# Minibinder changes on the helical face of a DUF4142 protein

The binder covered a helical surface of a DUF4142 domain-containing protein from Chitinophagaceae, where aromatic and aliphatic side chains lay among charged ones. The 92-residue minibinder met it with its third helix and the preceding loop.

Target sequence: MQTDTREISSSVTAQEFRSGVMPRAQLSMMASQLAVDKATQKNAKEFAGFELMEAITVIDVLKDVGTPTPPLSQESQAFLMKLKELEGDEFDKTYMQAELSNHEFLRDLAQDYLSSTDETTSASEKETKHLAKVALYAFKEHVAMSKRIYGELTA

Starting binder: MSEIEKLLQEAEEVLAEFQAKKPASKATVRKGKKVAKKMVKILEEEGLEPSFSLDEVLPDPDSDDDELSPQANKYMMLFLKIQIFNLRQILS

The two are predicted to dock like this:
Amino acid sequence: MQTDTREISSSVTAQEFRSGVMPRAQLSMMASQLAVDKATQKNAKEFAGFELMEAITVIDVLKDVGTPTPPLSQESQAFLMKLKELEGDEFDKTYMQAELSNHEFLRDLAQDYLSSTDETTSASEKETKHLAKVALYAFKEHVAMSKRIYGELTA
Amino acid sequence: MSEIEKLLQEAEEVLAEFQAKKPASKATVRKGKKVAKKMVKILEEEGLEPSFSLDEVLPDPDSDDDELSPQANKYMMLFLKIQIFNLRQILS
């Protein structure tokens, strides 16, 4: 902490932000579609409902600015299959842990993108920066909420 | 508590206006920003305020421009959903 030698913080471009968010938002949307029906703990179920609506909107904005929709990775497919087979506490814990980890990544990605000193040069890049500002706010809040809910589930 | 519940109802009504018409009218955007400001003020007292101004990401309803971008609808909808979620967490 006392050192000035920050290793080169990776610069995240608008394209890297969009391509980093899209597959994770898709996975979260699909996982949350399962969770709105399957989650048993009240706060996890409520989280799933809000996350589903937010993920849909984020995906929609990303599409509007030209972000490709990649096919689901094998890892994502396996995770969704695992969620489909889980029930009760094990479903809730697995879902909330994945959402926490996912949002921690997204928060850091959005922070790195927005800390760039690059000026916006295109309409799609301007819109990406606007999305990132709003989404970063959501990601920070969802990290806090996911930590709380996961803590409740594992206490 | 009843004041937060009234604000939530107002926010959900404005969100429905954005969902019903795309792009939203300038009047709807003005209403949405007003409601959003009220929500931010409450959340600020709870330490949950955004680090950006709404004017940075949302259109100016009072500008010369007669048309709002399709993205302005979606950003306002996304922001309202996040704020509604946060206010509901305060109530729970």

All structures and binding outcomes here were computed, not measured. Each trial changed the template, meaning the best design so far, and was compared with it. Changed residues are always the binder's, and the partners they touched are the target's.

## Trial 1: E56N/L78F

Loop residue Glu56 had a salt bridge to target Lys133 and a backbone hydrogen bond to His130. Leu78, in helix 3, lay against target Glu54, Thr57, Val58 and Val134. The predicted change in binding was a decrease. Phe78 kept those partners, but Asn56 only grazed Lys133, so the lost charge pair may have mattered.

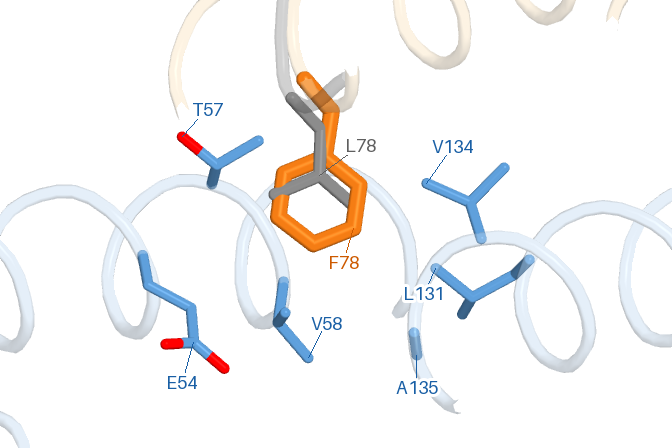
L78F near target Glu54, Thr57, Val58 and Val134, with the old side chain gray, the new one orange and target residues blue. Only one of the repeated predictions is pictured each time, with dashes for its possible hydrogen bonds; the discussion ignores those that don't recur across predictions.

## Trial 2: V57H/K74W

Val57 touched target His130, Lys133 and Val134, while Lys74 lay along Asp60 and Val61 and paired with Asp64. With these changes, binding was expected to weaken. The binder shifted, leaving His57 against only Lys133 and Trp74 against Thr57. Losing both a nonpolar contact and a salt bridge probably contributed.

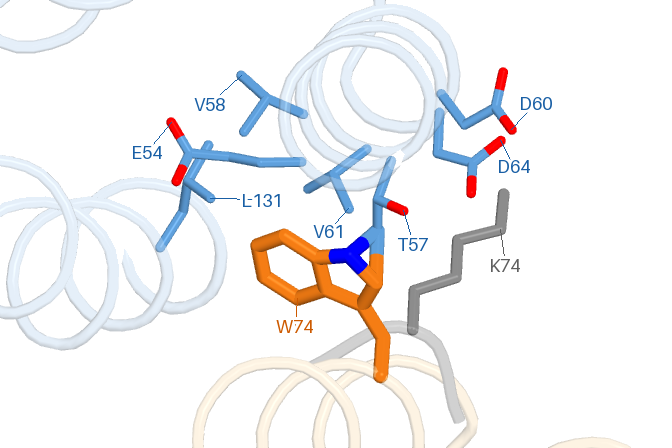
K74W near target Thr57, Asp60, Val61 and Asp64.

## Trial 3: L68M/F85Y

Leu68 had no consistent partner, and Phe85 sat among target Phe47, Phe50, His142 and Met145. Carrying both changes, the binder formed a stronger modelled interaction and became the template. Met68 stayed clear, while Tyr85 also reached Glu46. A hydroxyl may suit this aromatic patch's polar rim, though neither change was tested alone.

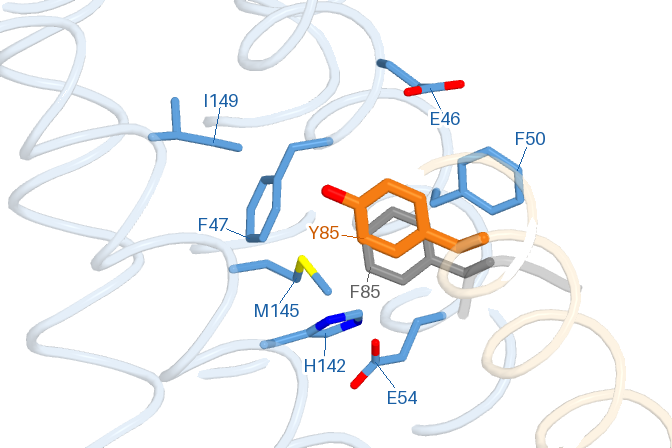
F85Y among target Glu46, Phe47, Phe50, His142 and Met145.

## Trial 4: Y75E/I84V

Tyr75 lay against target Val61, His130 and Leu131 and hydrogen-bonded to Glu127. Ile84 touched target Phe50. In the prediction, the pair seemed to hurt binding. Glu75 lost Val61 and the Glu127 bonds, and the shorter Val84 fell away from Phe50. An acid near Glu127 was plausibly unfavorable.

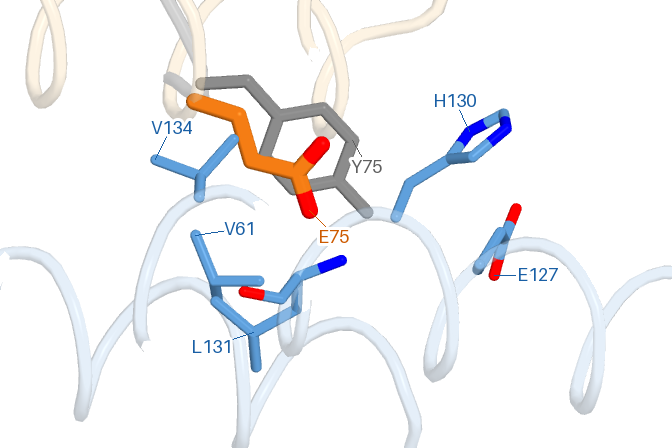
Y75E near target Val61, Glu127, His130 and Leu131.

## Trial 5: Y85I/R88A

Tyr85 occupied the aromatic patch, and Arg88 leaned on target Phe50. The variant's affinity was estimated to be far lower than the template's. Ile85 retained only Phe50, and Ala88 had no lasting contact. Shortening both side chains probably left too much of the patch uncovered.

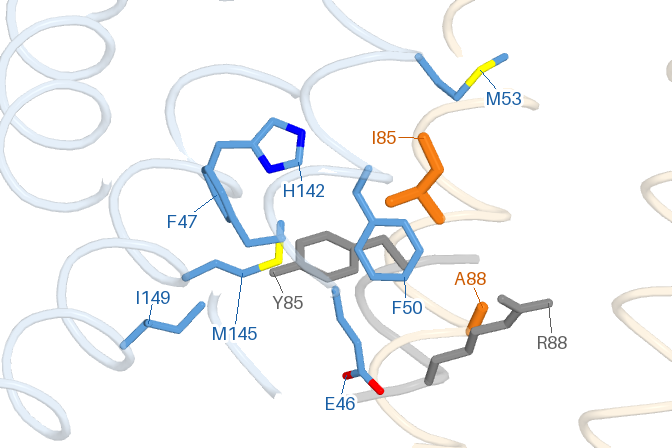
Y85I/R88A near target Phe47, Phe50, His142 and Met145.

## Trial 6: I82T

Ile82 rested against target Tyr137 and Ala138. Versus the template, the variant was predicted to bind worse. The binder shifted, and Thr82 merely brushed Phe50 and Glu141. In this setting, the smaller, more polar side chain apparently seated the helix less well.

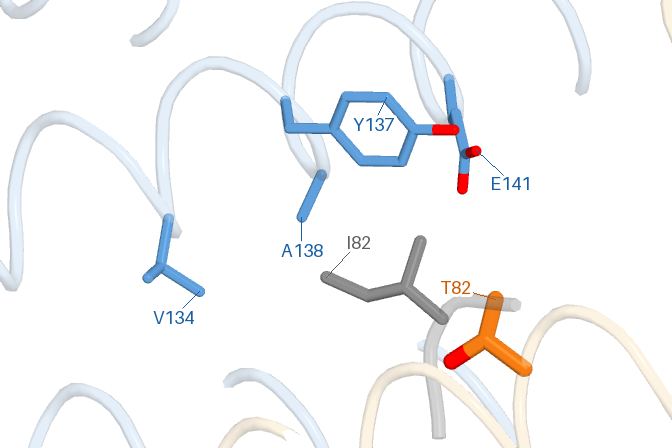
I82T near target Tyr137, Ala138 and Glu141.

## Trial 7: P70N/Q83M

Pro70 had no regular partner, while Gln83 touched and hydrogen-bonded to target Tyr137. Computed binding was about unchanged, and the template stayed. Asn70 remained out of contact and Met83 only skimmed Tyr137, suggesting that the hydrogen bond was dispensable.

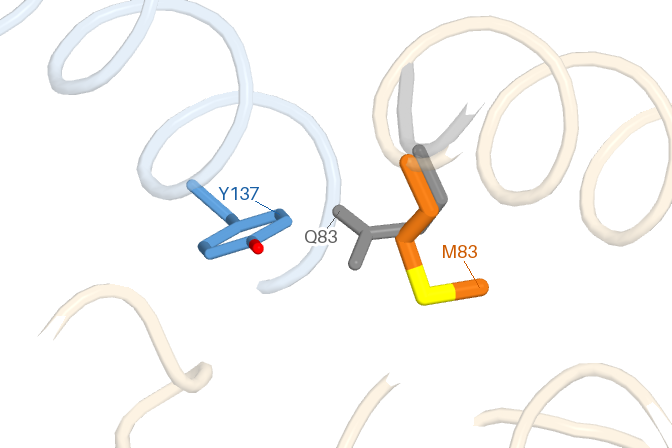
Q83M beside target Tyr137.

## Trial 8: L48Y/Q71K

Leu48 lightly touched target Glu141, and Gln71 lay against Asp64 and Glu127. With both replaced, binding was expected to weaken. Tyr48 grazed Arg148, and Lys71 formed a salt bridge to Asp64. The binder also shifted, parting its Lys74 from target Asp60 and Val61, which may have outweighed the new charge pair.

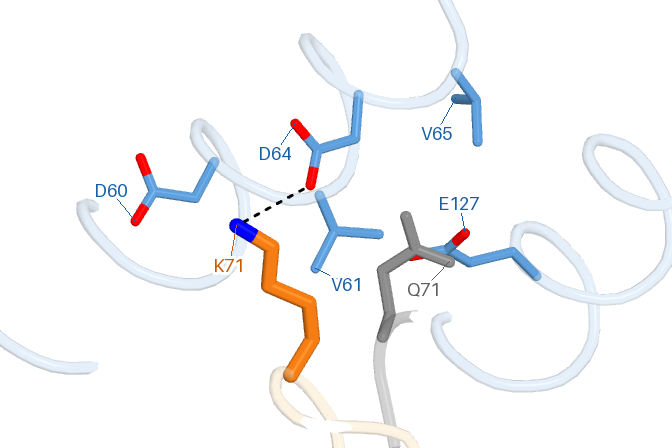
Q71K near target Val61, Asp64 and Glu127.

## Trial 9: V57A/L78N

Val57 and Leu78 both touched target Val134, and Leu78 also met Glu54 and Thr57. The modelled interaction was far weaker than the template's. The binder could not be placed reliably, so its new contacts were unknown. Removing nonpolar cover from Val134 was a plausible cause.

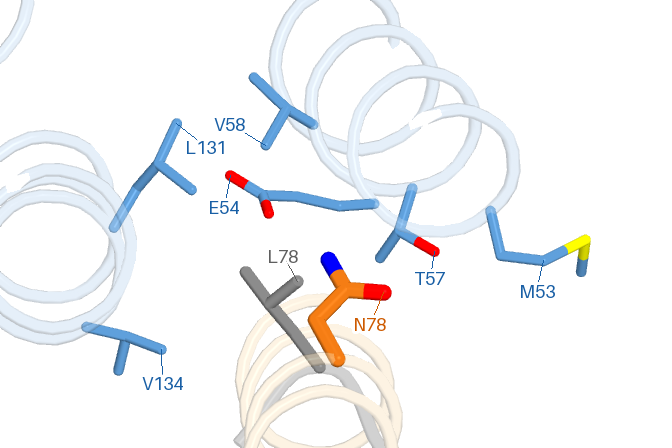
L78N, laid onto the earlier design's pose, near target Glu54, Thr57 and Val134.

## Trial 10: F52T/E56D

In this template's model, Phe52 had no persistent contact and Glu56 only grazed target Lys133. The pair seemed to hurt predicted binding badly. Thr52 and Asp56 looked much the same, and the contacts did not explain so large a drop.

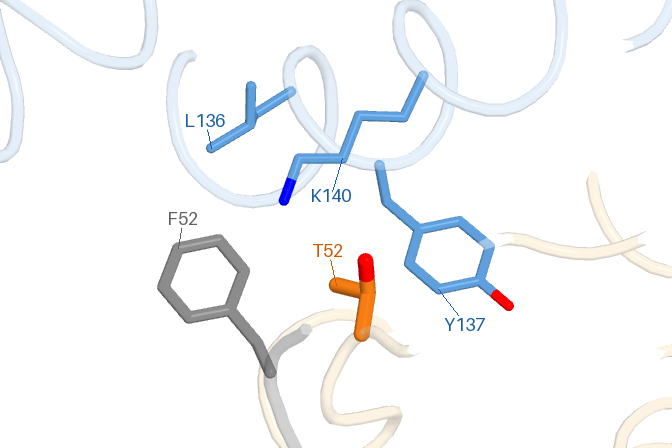
F52T near target Leu136, Tyr137 and Lys140.

## Trial 11: P50K/Q71R

Pro50 rested on target Tyr137, and Gln71 on Asp64 and Glu127. Estimated affinity was lower than the template's. Arg71 formed salt bridges to both acids, but Lys50 hardly met Tyr137, and binder Ile84 and Arg88 left target Phe50. Those losses may have outweighed the added charge pairs.

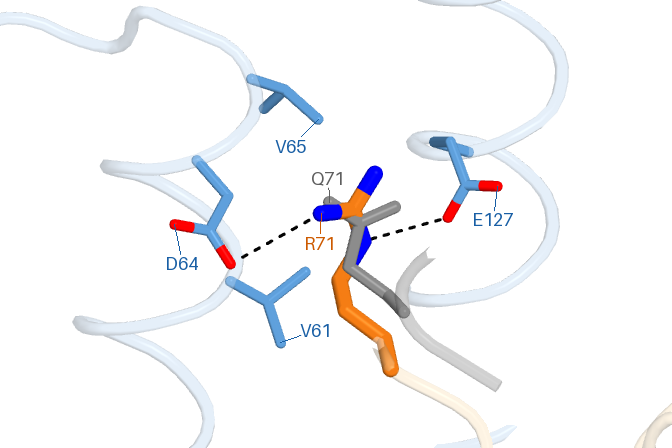
Q71R near target Val61, Asp64 and Glu127.

## Trial 12: F79L

Phe79, in mid-helix, touched target Val134 and Tyr137. Against the template, this variant was predicted to bind far better, and it was carried forward. Leu79 kept only Tyr137, while binder Lys81 gained a hydrogen bond to the backbone of target Met53. The smaller side chain may have let the helix settle more comfortably.

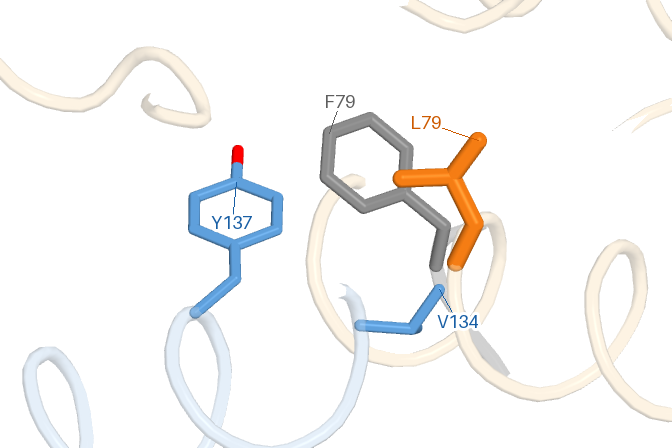
F79L beside target Val134 and Tyr137.

## Trial 13: I82T/N86G

Ile82 touched target Tyr137 and Ala138, and Asn86 lay against Glu141. The computed effect was an increase in binding, making this the template. Thr82 kept both partners and added Glu141, to which Gly86 made a backbone hydrogen bond. Since I82T had fared worse alone, the room left by Gly86, or by the earlier F79L, may have accommodated it.

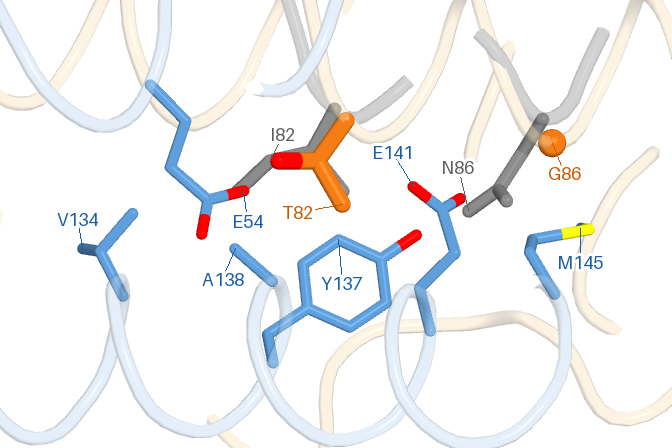
I82T/N86G near target Tyr137, Ala138 and Glu141.

## Trial 14: P50M/Y85V

Pro50 touched target Tyr137, while Tyr85 spanned Glu46, Phe47, Phe50, Glu141, His142 and Met145. With both changed, binding was expected to hold about level, so the template stayed. Met50 kept Tyr137, and Val85 retained Phe50, Glu141 and Met145. Binder Leu48 gained packing against target Tyr137, Lys140 and Glu141, perhaps compensating for the lost ring.

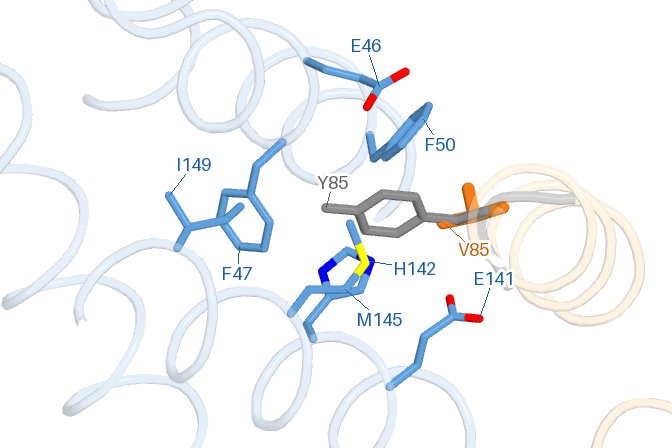
Y85V near target Phe47, Phe50, Glu141 and Met145.

## Trial 15: Y85K/R88V

Tyr85 covered the aromatic patch, and Arg88 touched target Phe50 and paired with Glu46. Carrying these changes, the binder had a far weaker modelled interaction. It adopted a different pose, in which neither new residue held a contact. A charge in the patch and the loss of Arg88 could each have contributed.

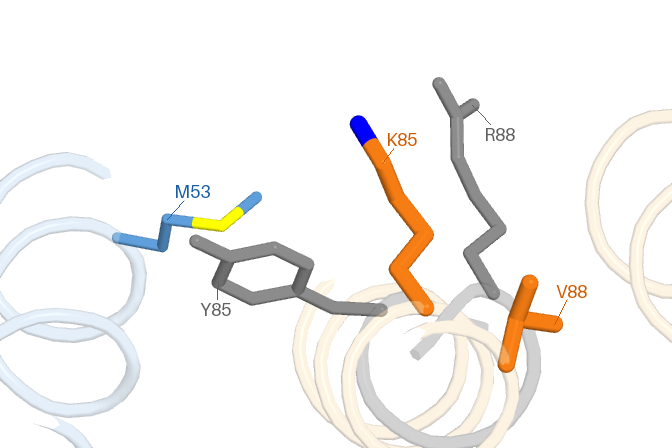
Y85K/R88V near target Met53, with the old binder laid onto the new pose.

## Trial 16: V40M/L58V

Neither Val40, in helix 2, nor loop residue Leu58 consistently touched the target. The pair seemed to help predicted binding and was kept. Met40 just reached target Tyr137, and Val58 stayed clear. Binder Leu48 traded a backbone hydrogen bond for packing against target Tyr137, Lys140 and Glu141, hinting at an indirect effect on the loop.

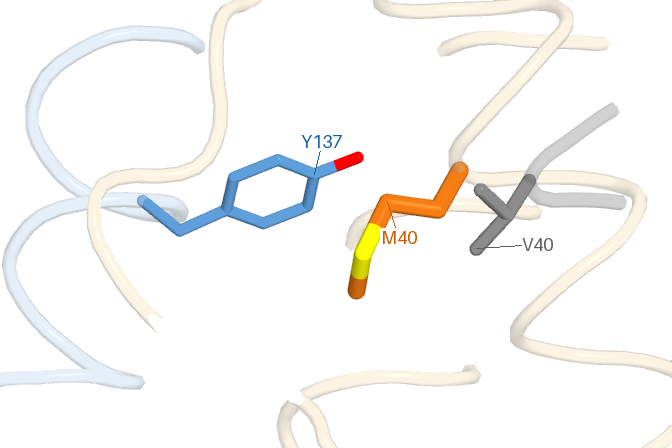
V40M near target Tyr137.

## Trial 17: E56P/I84W

Glu56 paired with target Lys133 and made a backbone hydrogen bond to His130, while Ile84 touched Phe50. Affinity was estimated to fall far below the template's. Trp84 still met Phe50, but Pro56 lost both polar links, and binder Leu48 lost its packing. Proline, uncharged and rigid, may have unsettled the loop.

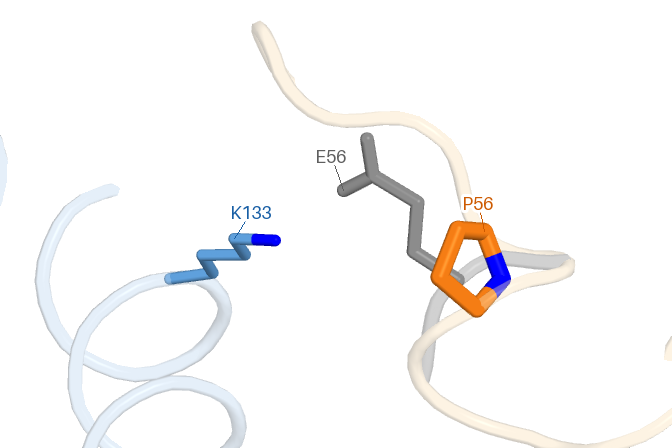
E56P near target Lys133.

## Trial 18: Q71L/K81Q

Gln71 hydrogen-bonded to target Asp64 and touched Glu127, while Lys81 lay against Phe50 and Met53. The variant was predicted to bind about as well as the template, which stayed. Leu71 kept both neighbors without the bond, and Gln81 met Met53 and Glu54. Neither the bond nor the charge appeared essential.

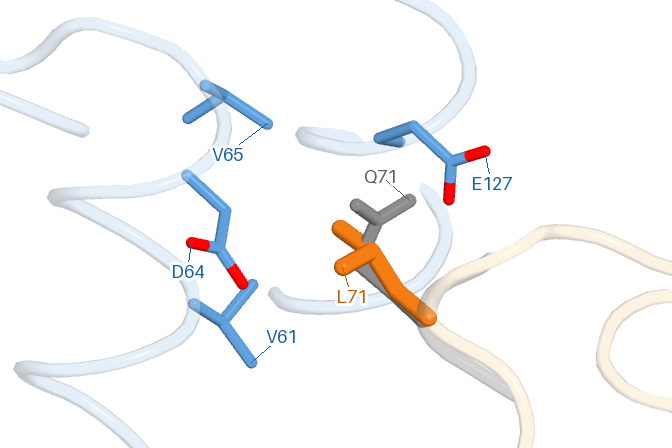
Q71L near target Asp64 and Glu127.

## The final design

The best design came from trial 16 and carried V40M/L58V/L68M/F79L/I82T/F85Y/N86G. Its interface was modelled with confidence, and it was predicted to bind far better than the start.

Final binder: MSEIEKLLQEAEEVLAEFQAKKPASKATVRKGKKVAKKMMKILEEEGLEPSFSLDEVVPDPDSDDDEMSPQANKYMMLLLKTQIYGLRQILS

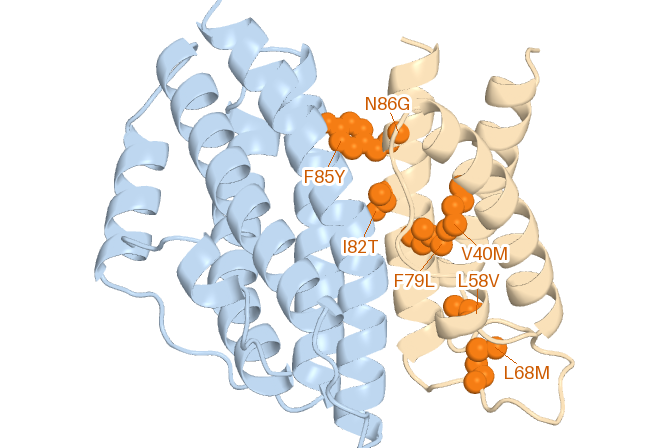
The final complex, with the target pale blue, the binder pale orange and side chains that differ from the start as orange spheres.

## What this target wants

The predictions favored nonpolar cover for target Val134 and Tyr137, supplied by binder Phe52, Val57, Leu78 and Leu79. Leucine over phenylalanine at 79 was the clearest isolated gain. Threonine at 82 was favored only alongside Leu79 and Gly86. The patch around target Phe50 suited binder Ile84, Tyr85 and Arg88, although valine at 85 was tolerated in a variant that kept Arg88.

Among polar partners, the predictions favored binder Glu56 for target Lys133, Lys74 for Asp64, Tyr75 for Glu127 and Arg88 for Glu46. They argued against replacing Glu56, shrinking 57 and 78 together, or stripping 85 and 88 together, and extra salt bridges from 71 brought no net gain. Most of this evidence came from paired changes, so the preferences of individual positions remained inferences.